User: The target is the putative gamma-glutamylcyclotransferase MJ1514 from Methanocaldococcus jannaschii.

Target sequence: MEYVFVYGSLRKGFWNHEPYLKNSKFIGKGKTKEKYAMYVNIIPYVVENEKISHIVGEVYEVDEKTLKRIDCLEGHPDYYRRKKVSIILDSGKEIEAWLYFYPESCGILVESGDYKDYRG

Starting minibinder: SRALRKRLRKLQIKIRFFENFLQHVLTQIAEGAGHQAESKQLRKLERAELRATRAEARVVKRLVDAD

Co-folded model of the target and the binder:
Amino acid sequence: MEYVFVYGSLRKGFWNHEPYLKNSKFIGKGKTKEKYAMYVNIIPYVVENEKISHIVGEVYEVDEKTLKRIDCLEGHPDYYRRKKVSIILDSGKEIEAWLYFYPESCGILVESGDYKDYRG
Amino acid sequence: SRALRKRLRKLQIKIRFFENFLQHVLTQIAEGAGHQAESKQLRKLERAELRATRAEARVVKRLVDAD
């Protein structure tokens, strides 16, 4: 079992949530412990080397099969590359989870770090 | 070359992302949620997909020509 932190289309209420995560255990809402940068060009891209905001998202517990399906969706490692990062859950707990990073800024900076705040 | 094939792979993944999102927007429109915002989003997705598809075609031509 692995923890995955989702900040875009896989979040509850977004279009990839049900097809990929409906059978996975929701752990909690949270933010990355460290600061990164969220850019949006239609879909969000989180850039590791820019320290703008704590990224807002959700943590799910996924099995190996589900992680492989998400890797395929995200084009890992050829498009997004995942790394383990620390997440501070809304409960206050700290957990390590996989986050899909993109190596370059792409689109408009969302200074809040929350994809829901994107004004297209 | 190796660089062109890597670029082609990234373009194909990008096109797949746009198709995935486009399918969602079209589903929302079909379910009677055809707000003005969804129409603008559809147009943006169509233009972005067209640009990516044209870029893909150019890379394919370069790979063929290099052989």

Reply: All structures and effects on binding discussed here are computed, not measured.

User: How does the first round, H24Y in the binder's first helix, fare?

Reply: It ranks worse than the start, which remains the template, the best design so far. Neither version is placed reliably on the target, so contacts cannot explain why.

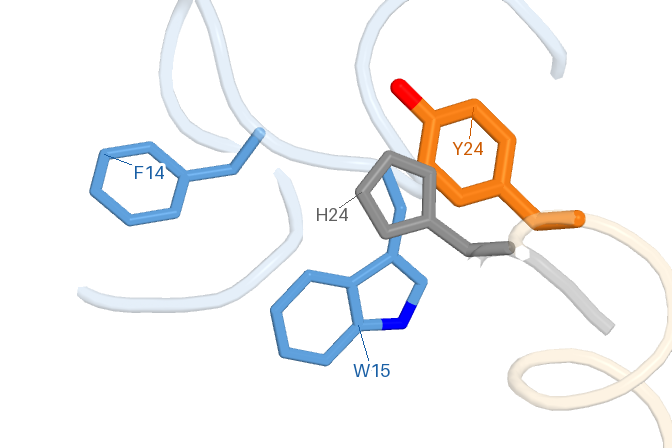
H24Y with target Phe14 and Trp15, showing the old side chain in gray, the new in orange and target residues in blue. Dashes in these pictures mark polar contacts in a single prediction; the text goes by what most predictions agree on, which may be fewer bonds.

User: What about K10R and H24N in that helix, plus D67S at the tail?

Reply: This variant is predicted to bind worse. Its position on the target is also uncertain.

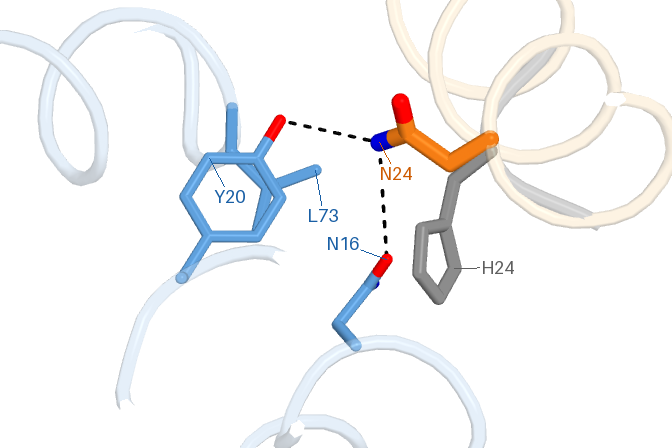
H24N with target Asn16, Tyr20 and Leu73, the old binder overlaid on the new pose.

User: And R16Q, F17R and N20W, all in the first helix?

Reply: Together they are predicted to be deleterious, again without a dependable structure to interpret.

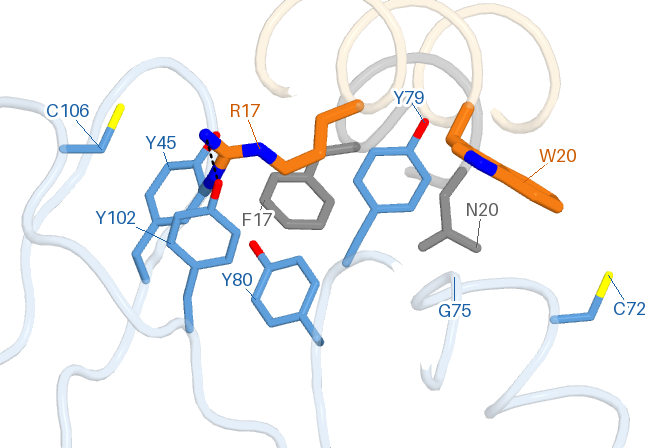
F17R and N20W with target residues including Cys72, Tyr79 and Tyr80, the old binder overlaid on the new pose.

User: What happens when K10R is paired with E46I in the second helix?

Reply: The pair ranks far better and becomes the template. The binder now has a defined placement, with its Arg10 grazing target Glu104 and its Ile46 grazing target Ile42. Removing a charge near a hydrophobic residue may help, but such faint contacts hardly explain the gain, and neither swap can be credited alone.

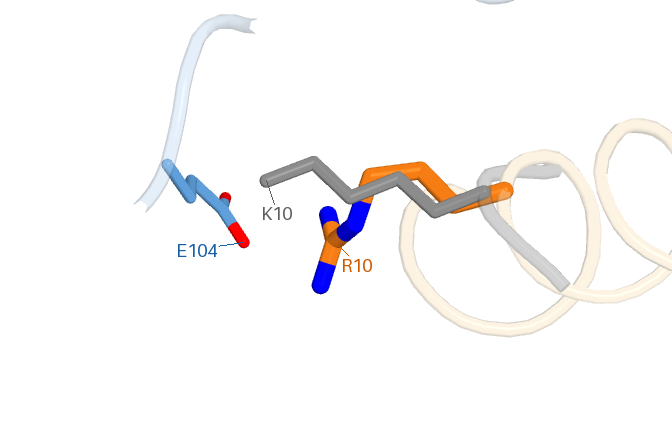
K10R with target Glu104, the old binder overlaid on the new pose.

User: How do F17H, F21M and H24N do in the first helix?

Reply: They rank worse. Binder Phe17 rests against target Ile43, Glu74, Tyr79 and Tyr80, and histidine loses Ile43. Methionine at 21 keeps target Ile43 but loses Trp15, while asparagine at 24 gives up a hydrogen bond to target Tyr20. Binder His35 and Glu38 also leave Trp15. Reduced hydrophobic packing is a plausible cause.

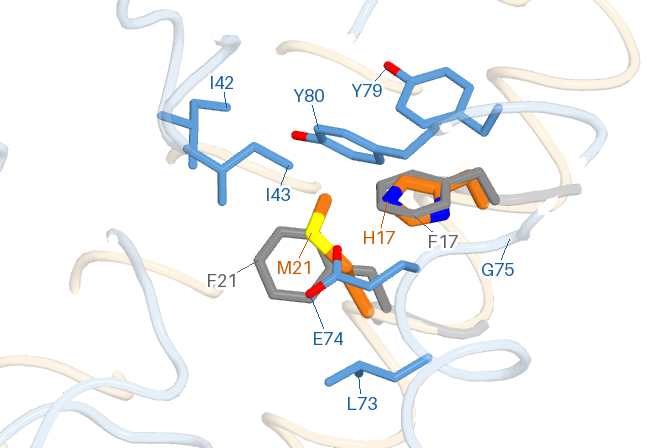
F17H and F21M with target residues including Ile43, Glu74, Tyr79 and Tyr80.

User: What about F18W and Q28F in the first helix, with E49N in the second?

Reply: The combination is predicted to be neutral, so the template stays. Replacing glancing contacts, binder Trp18 lies against target Ile42 and Ile43 and hydrogen-bonds to Tyr79, while binder Phe28 meets target Trp15 and Pro19. Position 49 keeps target Ile42 but loses its hydrogen bond to Asn41. Gains and losses may cancel.

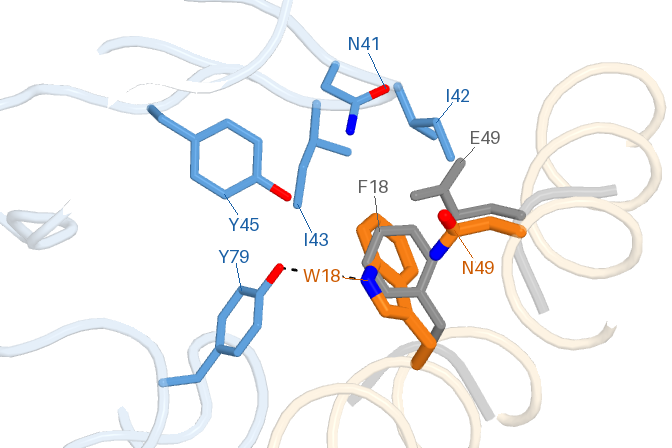
F18W and E49N with target Asn41, Ile42, Ile43, Tyr45 and Tyr79.

User: And E49T alone?

Reply: That swap is predicted to be deleterious. Threonine loses the bond to target Asn41 and only brushes Ile42. Since asparagine keeps the Ile42 contact in the neutral round, the lost packing may matter more, though the accompanying swaps there blur the comparison.

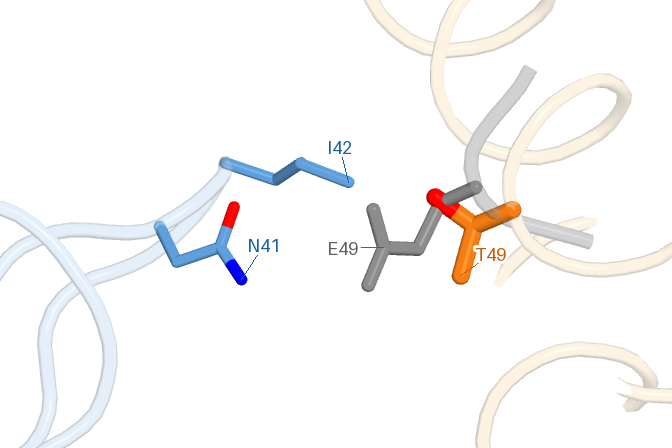
E49T with target Asn41 and Ile42.

User: What does Q28V do?

Reply: It ranks about the same and is not kept. Glutamine skims target Trp15, Asn16 and Pro19, whereas valine settles against Trp15. Binder Arg10 also gains hydrogen bonds to target Tyr102 and the Asp78 backbone, without evident benefit.

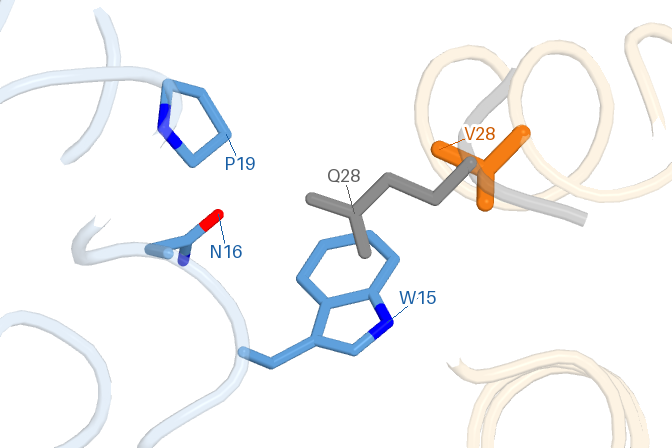
Q28V with target Trp15, Asn16 and Pro19.

User: How about K14R and N20K in the first helix?

Reply: Predicted binding is essentially unchanged, and the template stands. Binder Arg14 keeps lysine's contact with target Tyr79 and adds hydrogen bonds to it and Tyr45. Binder Lys20 bonds to the backbone of target Cys72, which asparagine only grazes. Packing lost elsewhere, on target Tyr79 and Trp15, may offset this.

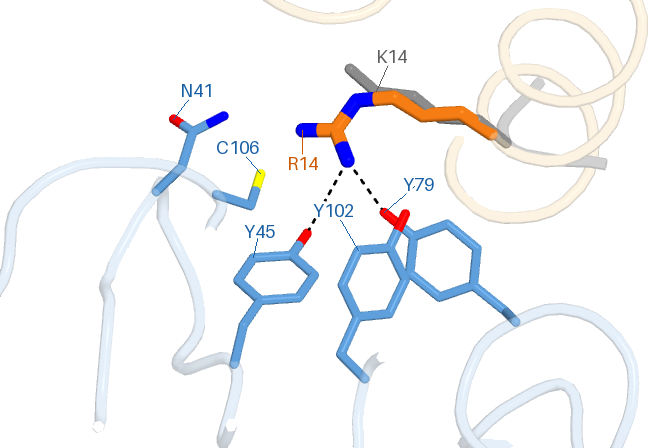
K14R with target residues including Tyr45 and Tyr79.

User: And L45D in the second helix?

Reply: It is predicted to be neutral and is not adopted. Aspartate sits against target Ile42 as leucine does, suggesting that this position need not be hydrophobic.

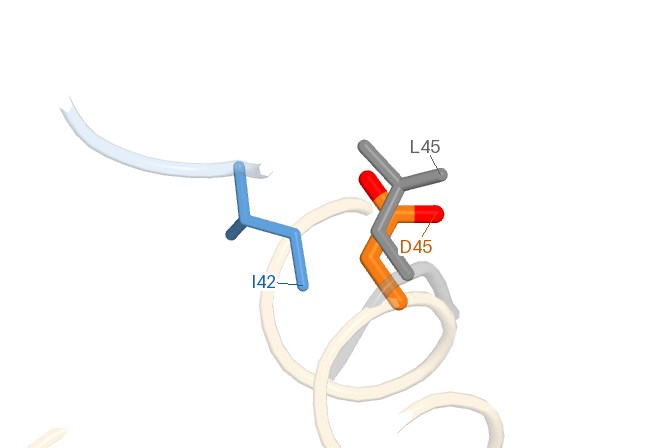
L45D with target Ile42.

User: What about S39L in the same helix?

Reply: This design is predicted to bind better and becomes the template. Serine has no consistent partner, but leucine reaches target Trp15. Covering that broad ring with a nonpolar side chain probably explains the gain, which comes even though binder Glu49 loses its bond to target Asn41.

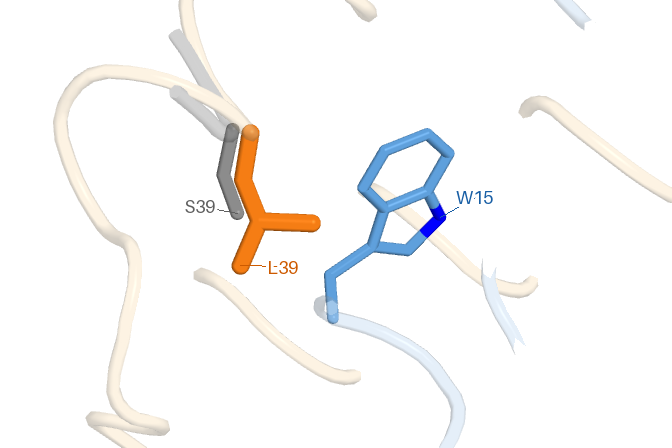
S39L with target Trp15.

User: How do H24Y and L45M fare together?

Reply: They rank worse. Binder His24 leans on target Leu73; tyrosine instead lies against target Tyr20 and hydrogen-bonds to Asn16, while binder Gln28 loses its own bond to Asn16. Methionine preserves the contact with target Ile42. The bulky tyrosine is the likelier cause, since H24Y alone also ranks worse in the first round.

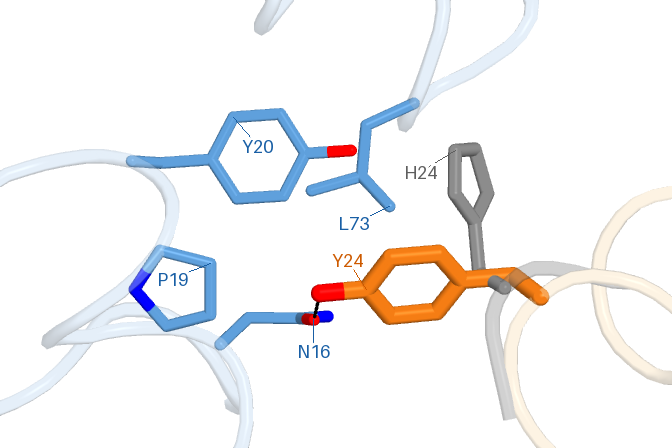
H24Y with target Asn16, Pro19, Tyr20 and Leu73.

User: And I13W in the first helix?

Reply: It is predicted to bind far worse. Isoleucine fits against target Asp78 and Tyr79. Tryptophan spreads across target Leu73, Glu74, Gly75, Tyr79 and Tyr80, and the binder shifts. Despite new contacts with target Asp78, binder Arg10 loses a salt bridge to target Glu104, and binder Lys14 and Phe17 lose packing. The ring seems too large for the original fit.

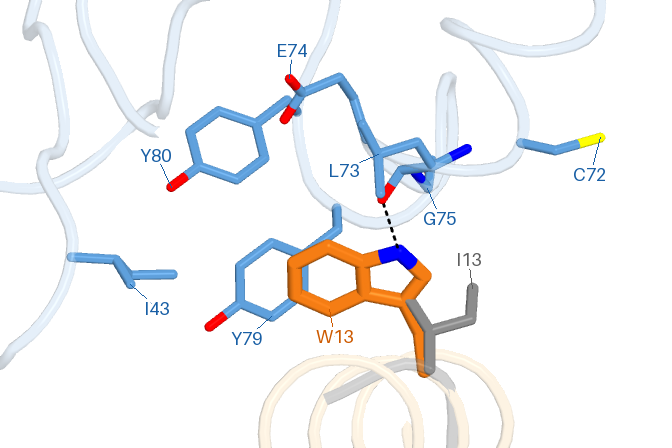
I13W with target residues including Leu73, Glu74 and Tyr79, the old binder overlaid on the new pose.

User: What about H24N and L45D, with G34S in the connecting loop?

Reply: The set is predicted to be beneficial and becomes the template. Position 24 trades packing on target Leu73 for a hydrogen bond to Tyr20. Position 34 still has no lasting contact, and 45 stays against target Ile42. Elsewhere, binder Phe21, His35 and Glu49 gain contacts with target Trp15, Gly13 and Asn41, respectively. No single swap earns the credit: L45D alone is neutral earlier, and H24N appears in two losing combinations.

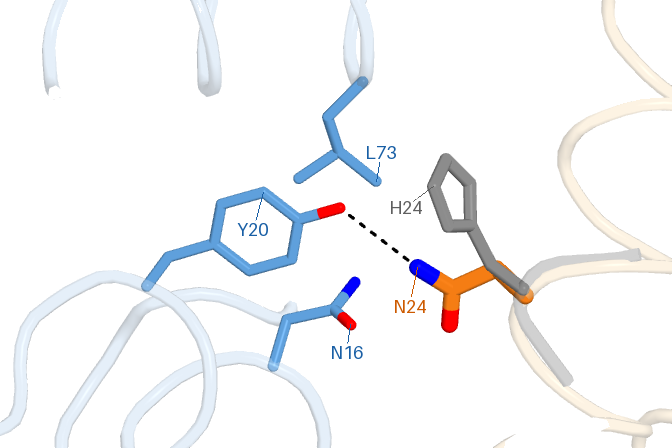
H24N with target Asn16, Tyr20 and Leu73.

User: How do K14V and D45F do?

Reply: They rank about level with the template, which stays. Valine retains the contact with target Tyr79, and phenylalanine touches target Asn41 as well as Ile42, while binder Glu49 loses its bond to Asn41. Both swapped positions appear tolerant.

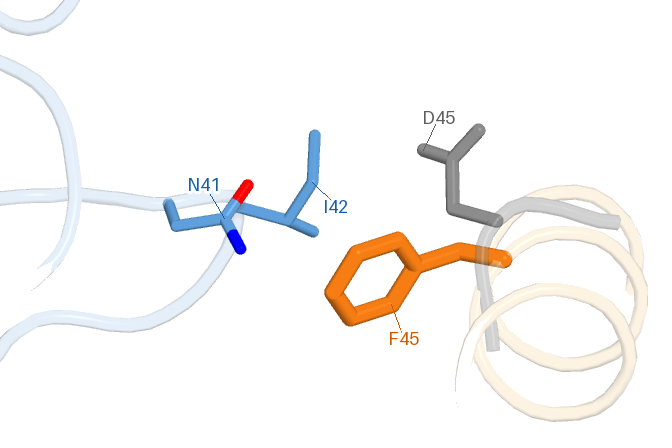
D45F with target Asn41 and Ile42.

User: Which design is best overall?

Reply: The one carrying K10R, H24N, G34S, S39L, L45D and E46I. It ranks far better than the start and has a confidently predicted interface.

Its sequence: SRALRKRLRRLQIKIRFFENFLQNVLTQIAEGASHQAELKQLRKDIRAELRATRAEARVVKRLVDAD

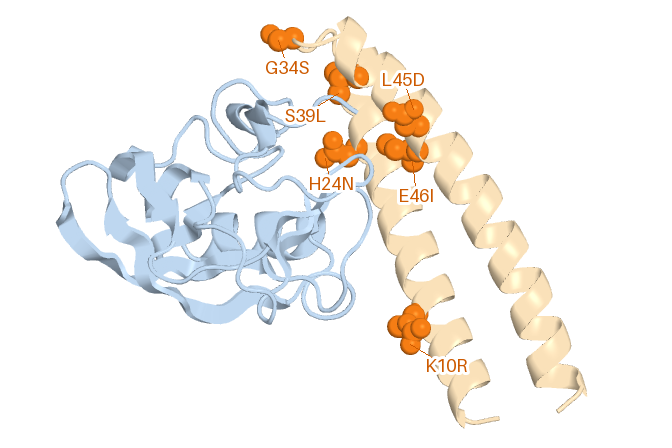
The final complex, with the target pale blue, the binder pale orange and side chains differing from the start as orange spheres.

User: What does this target want from a binder?

Reply: The predictions favor nonpolar coverage of two patches. Target Trp15 is surrounded by binder Phe21, His35, Glu38, Leu39 and Leu42, with the clearest evidence for leucine at 39. Target Tyr79 is covered by binder Ile13, Lys14 and Phe17, and both phenylalanines also meet target Ile43.

Polar side chains complete the modelled interface. Binder Asn24 bonds to target Tyr20, and binder Gln28 to target Asn16 and the Trp15 backbone. Binder Glu49 has the reach to bond to target Asn41 while resting on Ile42. Binder positions 14, 28 and 45 accept varied chemistry, and Arg10 and Ile46 are favored as a pair.

The predictions argue against tryptophan at 13, tyrosine at 24, threonine at 49 and, less certainly, replacing the phenylalanines at 17 and 21. Extra contacts alone do not ensure better predicted binding, especially when a large side chain moves the binder.